Target, a nitroreductase family deazaflavin-dependent oxidoreductase from Ktedonobacterales: MPQTDQPLNQDIIRDFRENNGHIRGTSPLSEPFKGVQLLLLHTRGAHSGLERVNPVAYLADENRLLIIASDAGGPKHPAWFRNVLVHPEEVSVELGTETFAVRAKVLEGEERETFFQRMSALFPVFLDYQQKAYPRLIPVVELIRQTGELL
Starting nanobody: EVQLQASGGGFVQPGGSLRLSCAASGYLSDKYIVGWFRQAPGKEREFVSAIILSSGGDTYYADSVKGRFTISRDNSKNTVYLQMNSLRAEDTATYYCAPRELSPGATFDADYDYWGQGTQVTVSS

Structure prediction before any mutation:
């Protein structure tokens, strides 16, 4: 089965949903994320075609939402990043108590570096992850809220 | 960085038992979750069990193995075991273990290629 609904993610997802998008640390798996700004990223599996849900840390910068495809510094991009590239029209987020569709934009060049550094200022572990992931460059992805009026 | 090696697989009859080992090459920090996953031919990799080292050893199990499998950590803190009892044909698979930090940018994802070598468990019907 697709692993985005693994029991390990389910504890974090439950904490998020039961507490209006706030992680209260109600289980040992969600406790390390207590007070961390997370969103739930919904994607369509690139191979399975099934819906996948991932809790992901984000940076809110004015009206922009940024997430990082760090995979804890692993040698390959996380599956959700591939899902976003293959099915870009089927991406949505749960943020707080809202659920809305987004368009994903992979940042490049100086813009990518700027936001990676800003995320790393909030979460210094991302610097370690980028070193560990070498030669993989960890993608930074902007999530752009879509209106219901798009034609 | 921590690398884990899975071992202990083999051939066993239905109803039998095996113990798998997941060994670090050095100290395995309490910041990790260690998870066991398995993949049968033609199927996707699936979660089996995990132990949360930071919480003093809280454990998680897939519904299909609850009551039959037990995950534990040795006193030296460099090896995690998966005791598999009452084995069934459906438990036949390659078993993998992997460490994961609990961090904002990480999720457990069975698609990882860096799981390393697995250990084969074959339960004959």
């Amino acid at each position: 089965m697709p692993q985005t609904d693994q029991p390990l993610n389910q504890d974090i997802i439950r904490d998020f949903r039961e507490n209006n998008g706030h992680i209260r640390g109600t289980s040992p798996l969600s406790e390390p994320f207590k007070g961390v700004q997370l969103l739930l990223l919904h994607t369509r599996g690139a191979h399975s075609g099934l819906e996948r849900v991932n809790p992901v840390a984000y940076l809110a910068d004015e009206n922009r939402l940024l997430i990082i495809a760090s995979d804890a510094g692993g040698p390959k991009h996380p599956a959700w990043f591939r899902n976003v590239l293959v099915h870009p029209e089927e991406v949505s987020v749960e943020l707080g108590t809202e659920t809305f569709a987004v368009r994903a934009k992979v940042l490049e060049g100086e813009e990518r570096e700027t936001f990676f550094q800003r995320m790393s200022a909030l979460f210094p572990v991302f610097l370690d992850y980028q070193q560990k992931a070498y030669p993989r460059l960890i993608p930074v992805v902007e999530l752009i809220r879509q209106t219901g009026e798009l034609l | 960085e921590v690398q884990l090696q899975a071992s202990g697989g083999g051939f066993v009859q239905p109803g039998g038992s095996l113990r798998l080992s997941c060994a670090a090459s050095g100290y395995l920090s309490d910041k990790y979750i260690v998870g066991w996953f398995r993949q049968a031919p033609g199927k996707e990799r699936e979660f089996v069990s995990a132990i949360i080292l930071s919480s003093g050893g809280d454990t998680y199990y897939a519904d299909s193995v609850k009551g039959r499998f037990t995950i534990s950590r040795d006193n030296s803190k460099n090896t995690v075991y998966l005791q598999m009892n009452s084995l069934r044909a459906e438990d036949t698979a390659t078993y993998y273990c992997a460490p994961r930090e609990l961090s904002p940018g990480a999720t457990f994802d069975a698609d990882y290629d860096y799981w390393g070598q697995g250990t084969q468990v074959t339960v004959s019907s």

Residues are numbered sequentially along each chain. The complexes and the effects on binding described here were all calculated; nothing was measured at the bench.

The site on the target was a mixed surface. Its apolar part included Pro7, Leu8, Pro28, Leu29, Pro32, Phe33, Val36 and Phe123. Around this lay charged residues: Asp11, Asp71, Lys76, Arg82 and Lys132. The starting nanobody covered the site mostly with its long CDR3 loop, helped by CDR2, Ile33 of CDR1 and a few framework residues. In the model, the nanobody's Arg100 paired with the target's Asp71, its Asp111 with Arg82 and its Asp113 with Lys76, while Leu102 and Pro104 lay against apolar target residues. Each candidate below was compared with the template, meaning the best design up to that point.

The first candidate carried phenylalanine in place of Gly105, in the middle of CDR3. Predicted affinity rose, and this candidate became the template. Glycine had offered only a backbone hydrogen bond to the target's Ser70. Phenylalanine kept that bond, added backbone-to-backbone hydrogen bonds with the target's Asp71 and Ala72, and set its ring among the target's Ala57, Phe123, Val125, Phe126 and Tyr129. A likely reason is that a large aromatic side chain suits this apolar, partly aromatic pocket, where glycine had no side chain to offer.

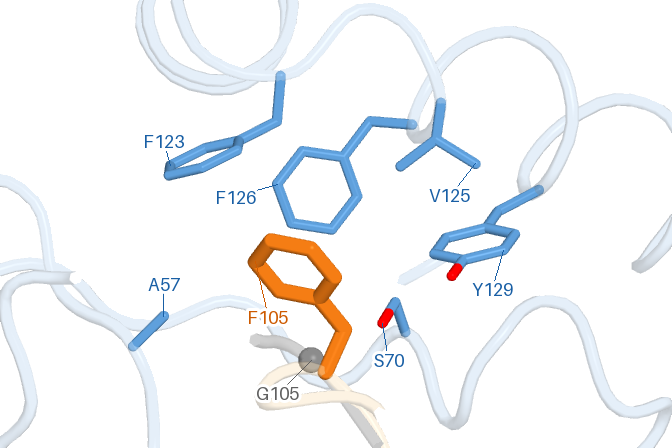
Phenylalanine in place of Gly105, shown with the target's Ala57, Ser70, Phe123, Val125, Phe126 and Tyr129; the old side chain is gray, the new one orange and the target blue. Dashes in these pictures mark polar contacts in a single prediction; the text counts only contacts that most of the models share.

The next candidate combined three replacements: tyrosine for Asp58 in CDR2, and glutamate for Asp111 and aspartate for Tyr112, both late in CDR3. Together they were expected to help, and the template moved on to include all three. Tyr58 still lay against the target's Pro28, as Asp58 had. Glu111 kept a salt bridge with the target's Arg52 and added a hydrogen bond to Ser48. Tyr112 had held nothing steadily, whereas Asp112 hydrogen-bonded to the backbone of the target's Ala79, despite sitting near the like-charged Asp71. The longer acid at 111 may have reached its partners better, but the three effects cannot be separated.

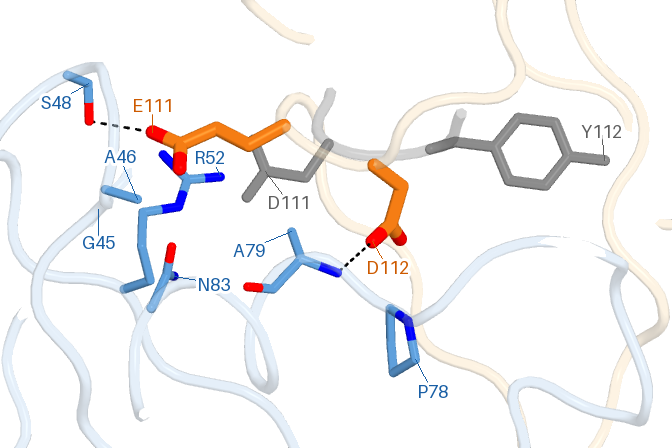
Glutamate in place of Asp111 and aspartate in place of Tyr112, near the target's Ser48, Arg52, Pro78 and Ala79.

Another triple followed: phenylalanine for Tyr58, leucine for Phe105 and isoleucine for Ala110. Predicted affinity fell, so the template stayed as it was. Phe58 kept its place on the target's Pro28, and Ile110, like the alanine before it, only grazed the target. Leu105 still met Phe123, Phe126 and Tyr129 of the target, but lost Ala57, Val125 and the backbone hydrogen bonds. Leucine is smaller than phenylalanine and not aromatic, so it probably filled the pocket less well, though the other two replacements may have contributed.

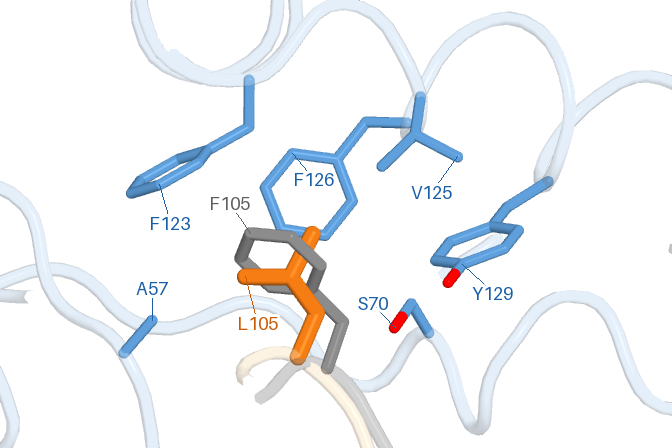
Leucine in place of Phe105, with the target's Ala57, Ser70, Phe123, Val125, Phe126 and Tyr129.

A single replacement came next, tyrosine for Ala106, beside the pocket-filling Phe105. It was expected to hurt, and the template was kept. Both side chains lay against the target's Asp71, so the direct contact hardly changed. Around it, however, Phe105 lost its backbone hydrogen bond with Asp71, and the nanobody's Asp113 exchanged the target's Lys76 for Arg82. The much bulkier side chain may have disturbed its neighbors.

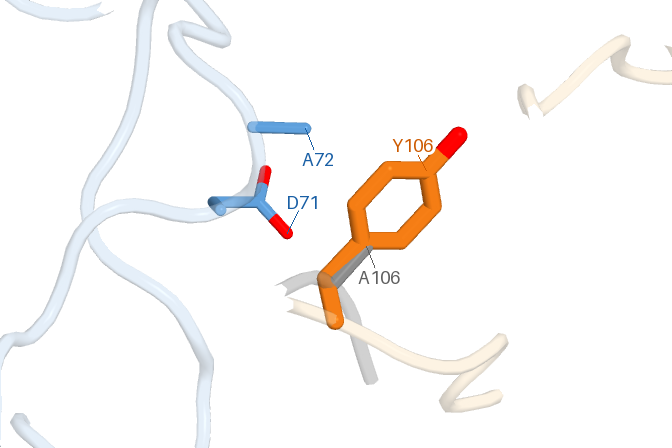
Tyrosine in place of Ala106, close to the target's Asp71 and Ala72.

Two replacements were then paired: threonine for Ala110 and aspartate for Glu111. Predicted affinity stayed about level, and the template was unchanged. Asp111 gave up the hydrogen bond to the target's Ser48 but retained the salt bridge with Arg52 and a backbone hydrogen bond to Arg82. Thr110, like alanine, made only glancing contact. Keeping the negative charge opposite Arg52 may be what mattered most here.

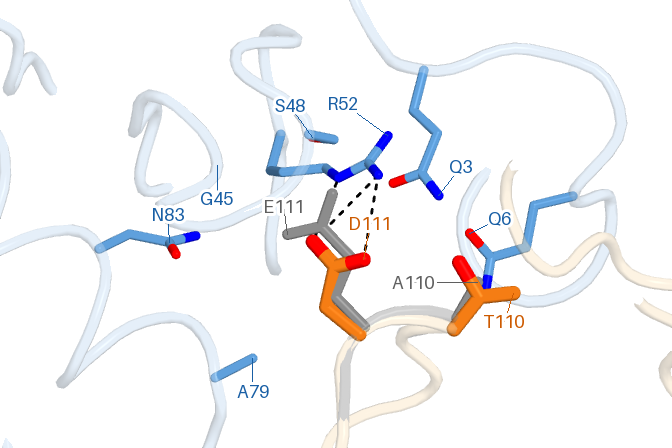
Aspartate in place of Glu111 and threonine in place of Ala110, near the target's Gln6, Ser48, Arg52 and Ala79.

The following candidate had valine for Pro104 and tyrosine for Glu111. Predicted affinity dropped sharply, and the template stood. Val104 still met the target's Phe33 and Val36, just as proline had. Tyr111 lay against the target's Arg52 but had no charge to pair with it, and the salt bridges from the nanobody's Asp109 to Arg52 and from its Asp113 to Lys76 also vanished. Lost charge pairing is a plausible cause, although the valine was not tested apart.

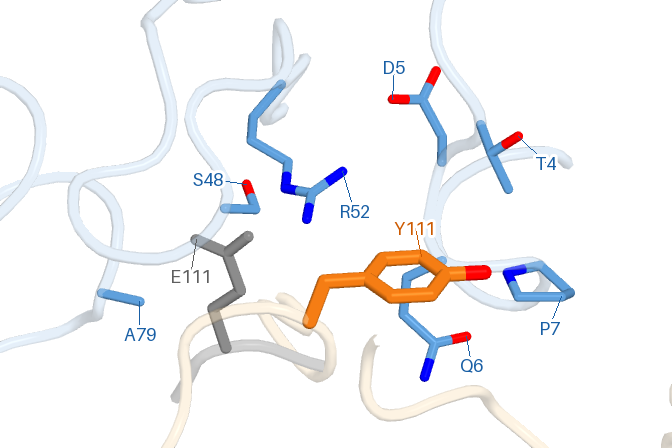
Tyrosine in place of Glu111, with the target's Asp5, Gln6, Ser48, Arg52 and Ala79 nearby.

Proline then replaced Leu102, near the start of CDR3. This was expected to hurt, and the template was retained. Leucine had rested on the target's Pro32 and Phe33; proline held neither. The neighboring Ser103 also lost its hydrogen bond to the target's Tyr129. Proline's smaller, more rigid side chain probably could not cover the same apolar patch.

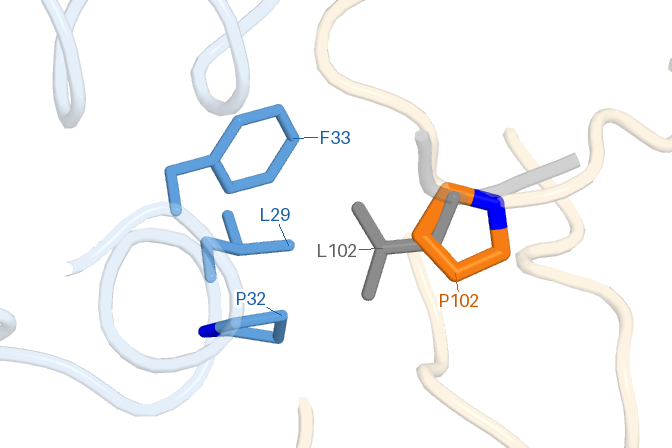
Proline in place of Leu102, with the target's Leu29, Pro32 and Phe33.

Three replacements came together next: aspartate for Ile52 in CDR2, and asparagine for both Asp112 and Asp113 in CDR3. Predicted affinity fell steeply, leaving the template in place. Ile52 had lain on the target's Pro28 and Leu29, and Asp52 touched neither. Asn112 preserved the hydrogen bond to the backbone of the target's Ala79, while Asn113 lost the salt bridge with Lys76. A charged side chain is a poor match for an apolar patch, which may account for part of the drop; the trio leaves the shares unresolved.

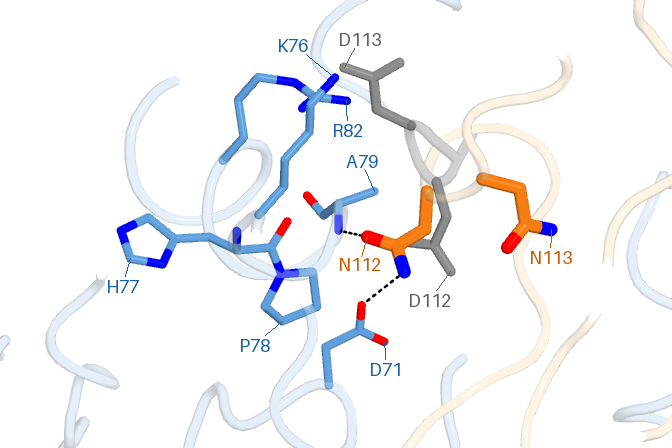
Asparagine in place of both Asp112 and Asp113, near the target's Asp71, Lys76, Pro78, Ala79 and Arg82.

A CDR3 pair followed: threonine for Ser103 and asparagine for Asp113. Predicted affinity rose, and the pair was carried into the template. Thr103 kept the hydrogen bond to the target's Tyr129 that serine had made. Asn113 merely grazed Lys76, where aspartate had formed a salt bridge. Elsewhere the nanobody's Phe108 gained the target's Ile12 and Phe33, and its Asp109 gained a hydrogen bond to Gln6. That extra apolar contact may have outweighed the lost salt bridge, but neither replacement can be credited alone.

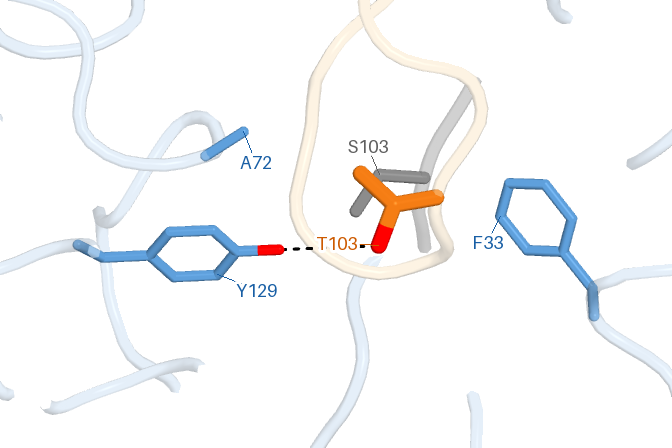
Threonine in place of Ser103, with the target's Phe33, Ala72 and Tyr129.

The next candidate had proline for Phe105 and glycine for Phe108. Predicted affinity fell by a large margin, and the template remained. Pro105 still met the target's Ala57, Phe123 and Phe126 but lost Val125, Tyr129 and every backbone hydrogen bond. Gly108 gave up Leu8, Ile12 and Phe33 of the target for a backbone hydrogen bond to Asn9. Removing two aromatic side chains from apolar surroundings probably cost a good deal, in proportions that cannot be assigned.

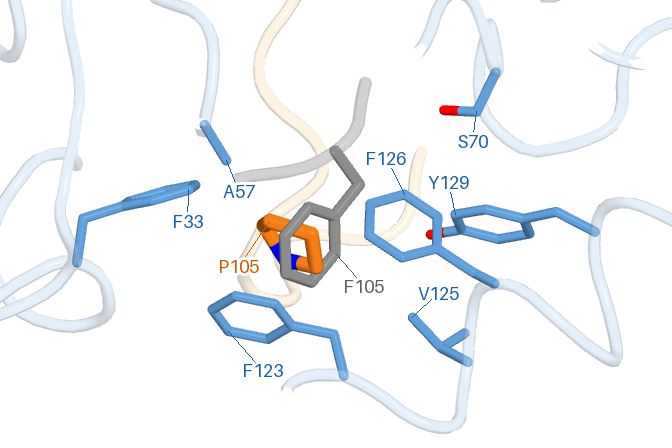
Proline in place of Phe105, with the target's Phe33, Ala57, Ser70, Phe123, Val125, Phe126 and Tyr129.

Proline was next put in place of Ile33, in CDR1. Predicted affinity fell heavily, and the template did not change. The isoleucine had only brushed the target's Leu8 and Leu29, and proline still brushed Leu29, so direct contact explains little. Phe108 did lose the target's Phe33, and Glu101 lost Ala72. Proline's rigidity may have unsettled the loops, but that is a guess.

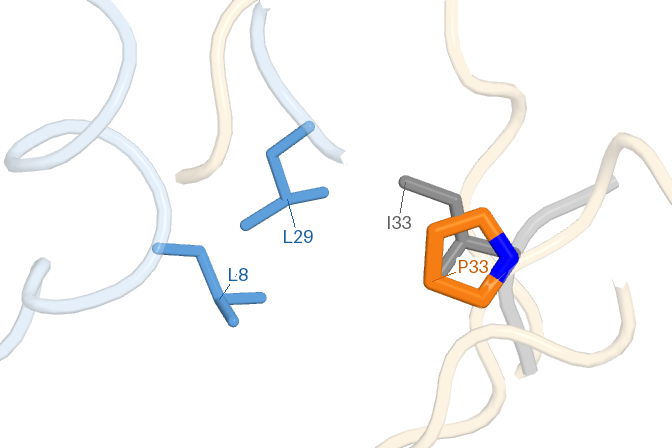
Proline in place of Ile33, with the target's Leu8 and Leu29.

Asparagine then replaced Ser54, in CDR2. Predicted affinity was essentially unmoved, and the template was kept. Neither side chain had a steady contact with the target. Exchanging one small polar residue for another away from the interface would be expected to matter little.

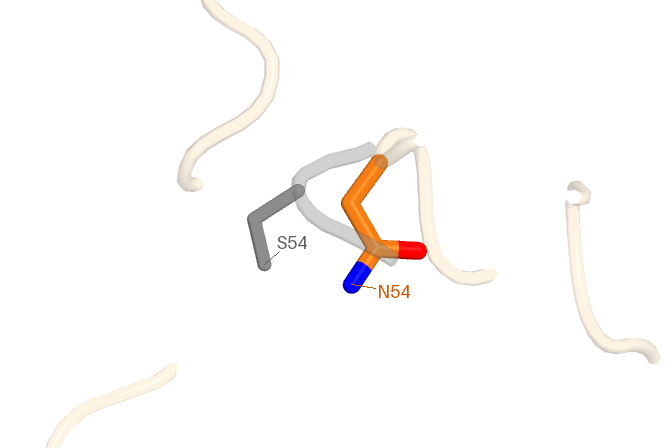
Asparagine in place of Ser54, with no target residue close enough to be drawn.

A further triple brought arginine for Tyr58, lysine for Arg100 and threonine for Asn113. It was expected to hurt, and the template held. Arg58 still lay on the target's Pro28, and Lys100 kept the salt bridge with Asp71. Thr113 lost even asparagine's light touch on Lys76. The clearer losses were elsewhere: the nanobody's Glu101 let go of the target's Ala72 and Lys132. That missing ion pair may have contributed, but how the replacements caused it is unclear.

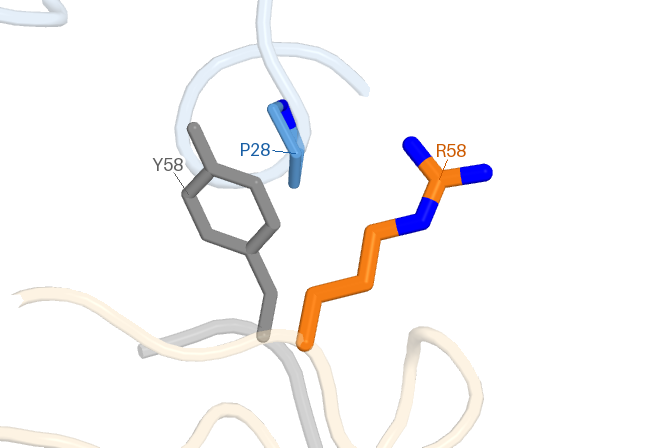
Arginine in place of Tyr58, with the target's Pro28.

Next came tyrosine for Glu101, glycine for Ala106 and asparagine for Asp112, all in CDR3. Predicted affinity fell far below the template, which was retained. Tyr101 only skimmed the target's Lys132, where glutamate had formed a salt bridge. Gly106 touched Asp71 and Ala72 as lightly as alanine had. Asn112 left Pro78 and Ala79 for Lys76 and the backbone of His77. Losing the negative charge opposite Lys132 is one likely factor among the three replacements.

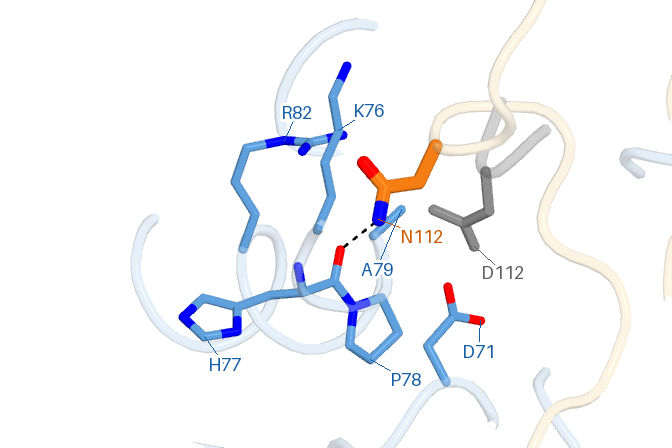
Asparagine in place of Asp112, with the target's Asp71, Lys76, His77, Pro78 and Ala79.

Lysine then took the place of Ala106. Predicted affinity fell sharply, and the template was left alone. At first sight the contact looked better, since Lys106 formed a salt bridge with the target's Asp71. But the nanobody's Arg100 lost its own salt bridge with that same residue, and Glu101 lost its pairing with Lys132. The new positive charge probably competed with Arg100 instead of adding to it.

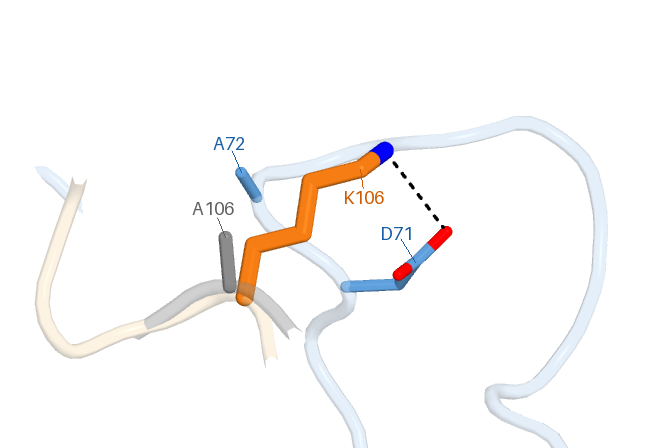
Lysine in place of Ala106, beside the target's Asp71 and Ala72.

The candidate after that paired leucine for Ile52 with isoleucine for Phe105. Predicted affinity fell by a wide margin, and the template stayed. Leu52 kept both the target's Pro28 and Leu29. Ile105 reached the same five pocket residues as phenylalanine but lost the backbone hydrogen bonds to Ser70, Asp71 and Ala72, and the adjacent Pro104 lost Phe33 and Val36. Isoleucine, smaller and not aromatic, may have been a looser fit, though leucine's share is unknown.

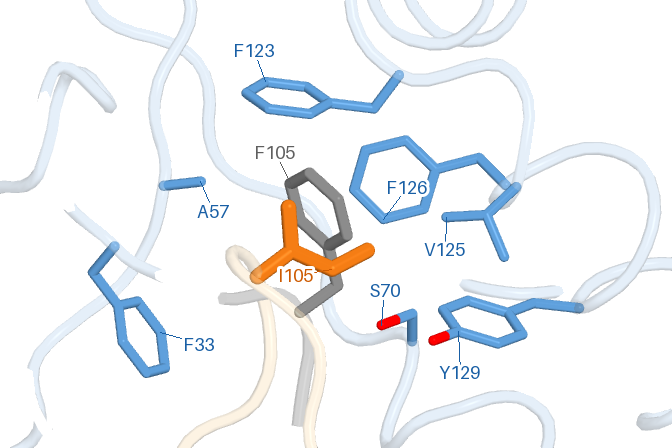
Isoleucine in place of Phe105, with the target's Phe33, Ala57, Ser70, Phe123, Val125, Phe126 and Tyr129.

Tyrosine for Pro104 was then combined with tryptophan for Tyr114, at the end of CDR3. Together they were expected to hurt, and the template was not replaced. Tyr104 kept the target's Phe33 and Val36. Trp114 held on to Pro75 but lost its contact with Lys76, including the hydrogen bond to that residue's backbone. Tryptophan lacks tyrosine's hydroxyl, which may explain the lost bond; Glu101 also lost its salt bridge with Lys132.

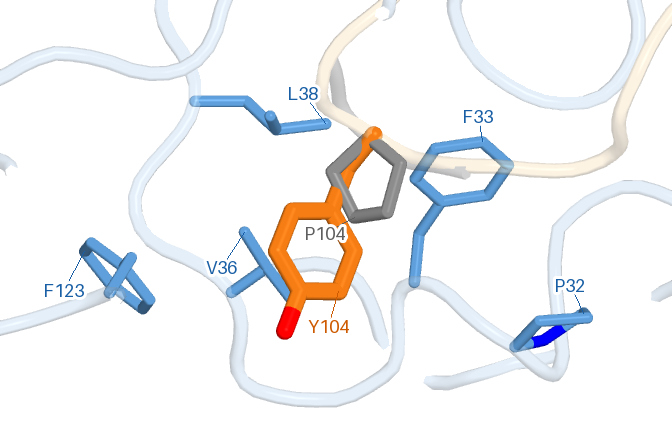
Tyrosine in place of Pro104, with the target's Pro32, Phe33, Val36 and Phe123.

Proline was also tried in place of Ala110, in CDR3. Predicted affinity was about the same, and the template was kept. Alanine had rested on the target's Asp5, while proline only grazed Gln6. The nanobody's Asp109 lost hydrogen bonds to Gln6 and Asn9, but Phe108 gained a backbone hydrogen bond to Asn9. These small gains and losses may have cancelled out.

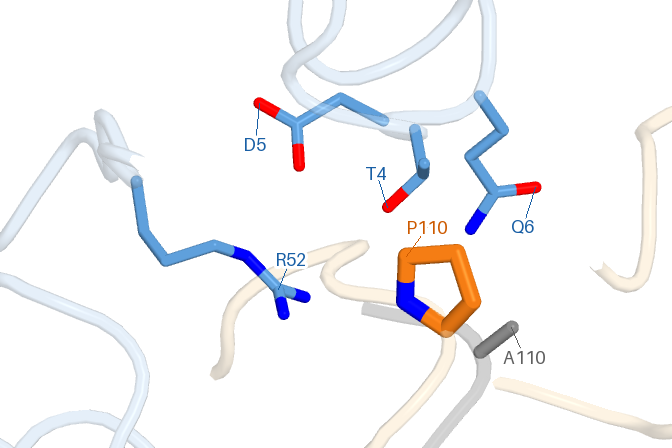
Proline in place of Ala110, near the target's Asp5, Gln6 and Arg52.

The best design was therefore the template set by threonine at 103 and asparagine at 113, which also carried Tyr58, Phe105, Glu111 and Asp112. Its predicted affinity was far above that of the starting nanobody.

Final nanobody: EVQLQASGGGFVQPGGSLRLSCAASGYLSDKYIVGWFRQAPGKEREFVSAIILSSGGYTYYADSVKGRFTISRDNSKNTVYLQMNSLRAEDTATYYCAPRELTPFATFDAEDNYWGQGTQVTVSS

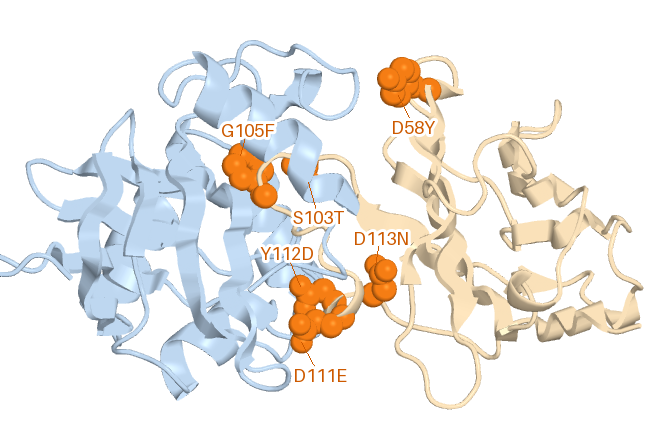
The whole final complex, with the target in pale blue, the nanobody in pale orange and the side chains that differ from the start as orange spheres.

What, then, did this target want from a binder? The predictions most clearly favored a large aromatic side chain at position 105, set among the target's Ala57, Phe123, Val125, Phe126 and Tyr129. Phenylalanine improved on glycine by itself, and every candidate that replaced it with leucine, isoleucine or proline did worse, though always alongside other replacements. Next to it, position 106 favored a small residue: tyrosine and lysine each hurt alone, and even a new salt bridge did not rescue lysine.

Apolar side chains were favored at 102, for Pro32 and Phe33, and probably at 52 and 108, where the evidence comes only from combinations. Proline is best avoided at 33 and 102, yet it was tolerated at 110, which, like 54, seemed forgiving.

Charge needed matching to place. Arg100 faced the target's Asp71, and Glu101 faced Lys132. An acid at 111 suited the arginines at 52 and 82, with glutamate and aspartate predicted to be about equal, while tyrosine there appeared only in a much weaker pair. The salt bridge from position 113 to Lys76 seemed dispensable, since asparagine there belonged to one winning pair as well as one losing trio. The choices at 58, 103, 104, 112 and 114 remain less certain, because none was tested alone. The broad lesson is to fill the apolar pocket, keep its neighbor small, and judge any new contact by what it costs the contacts around it.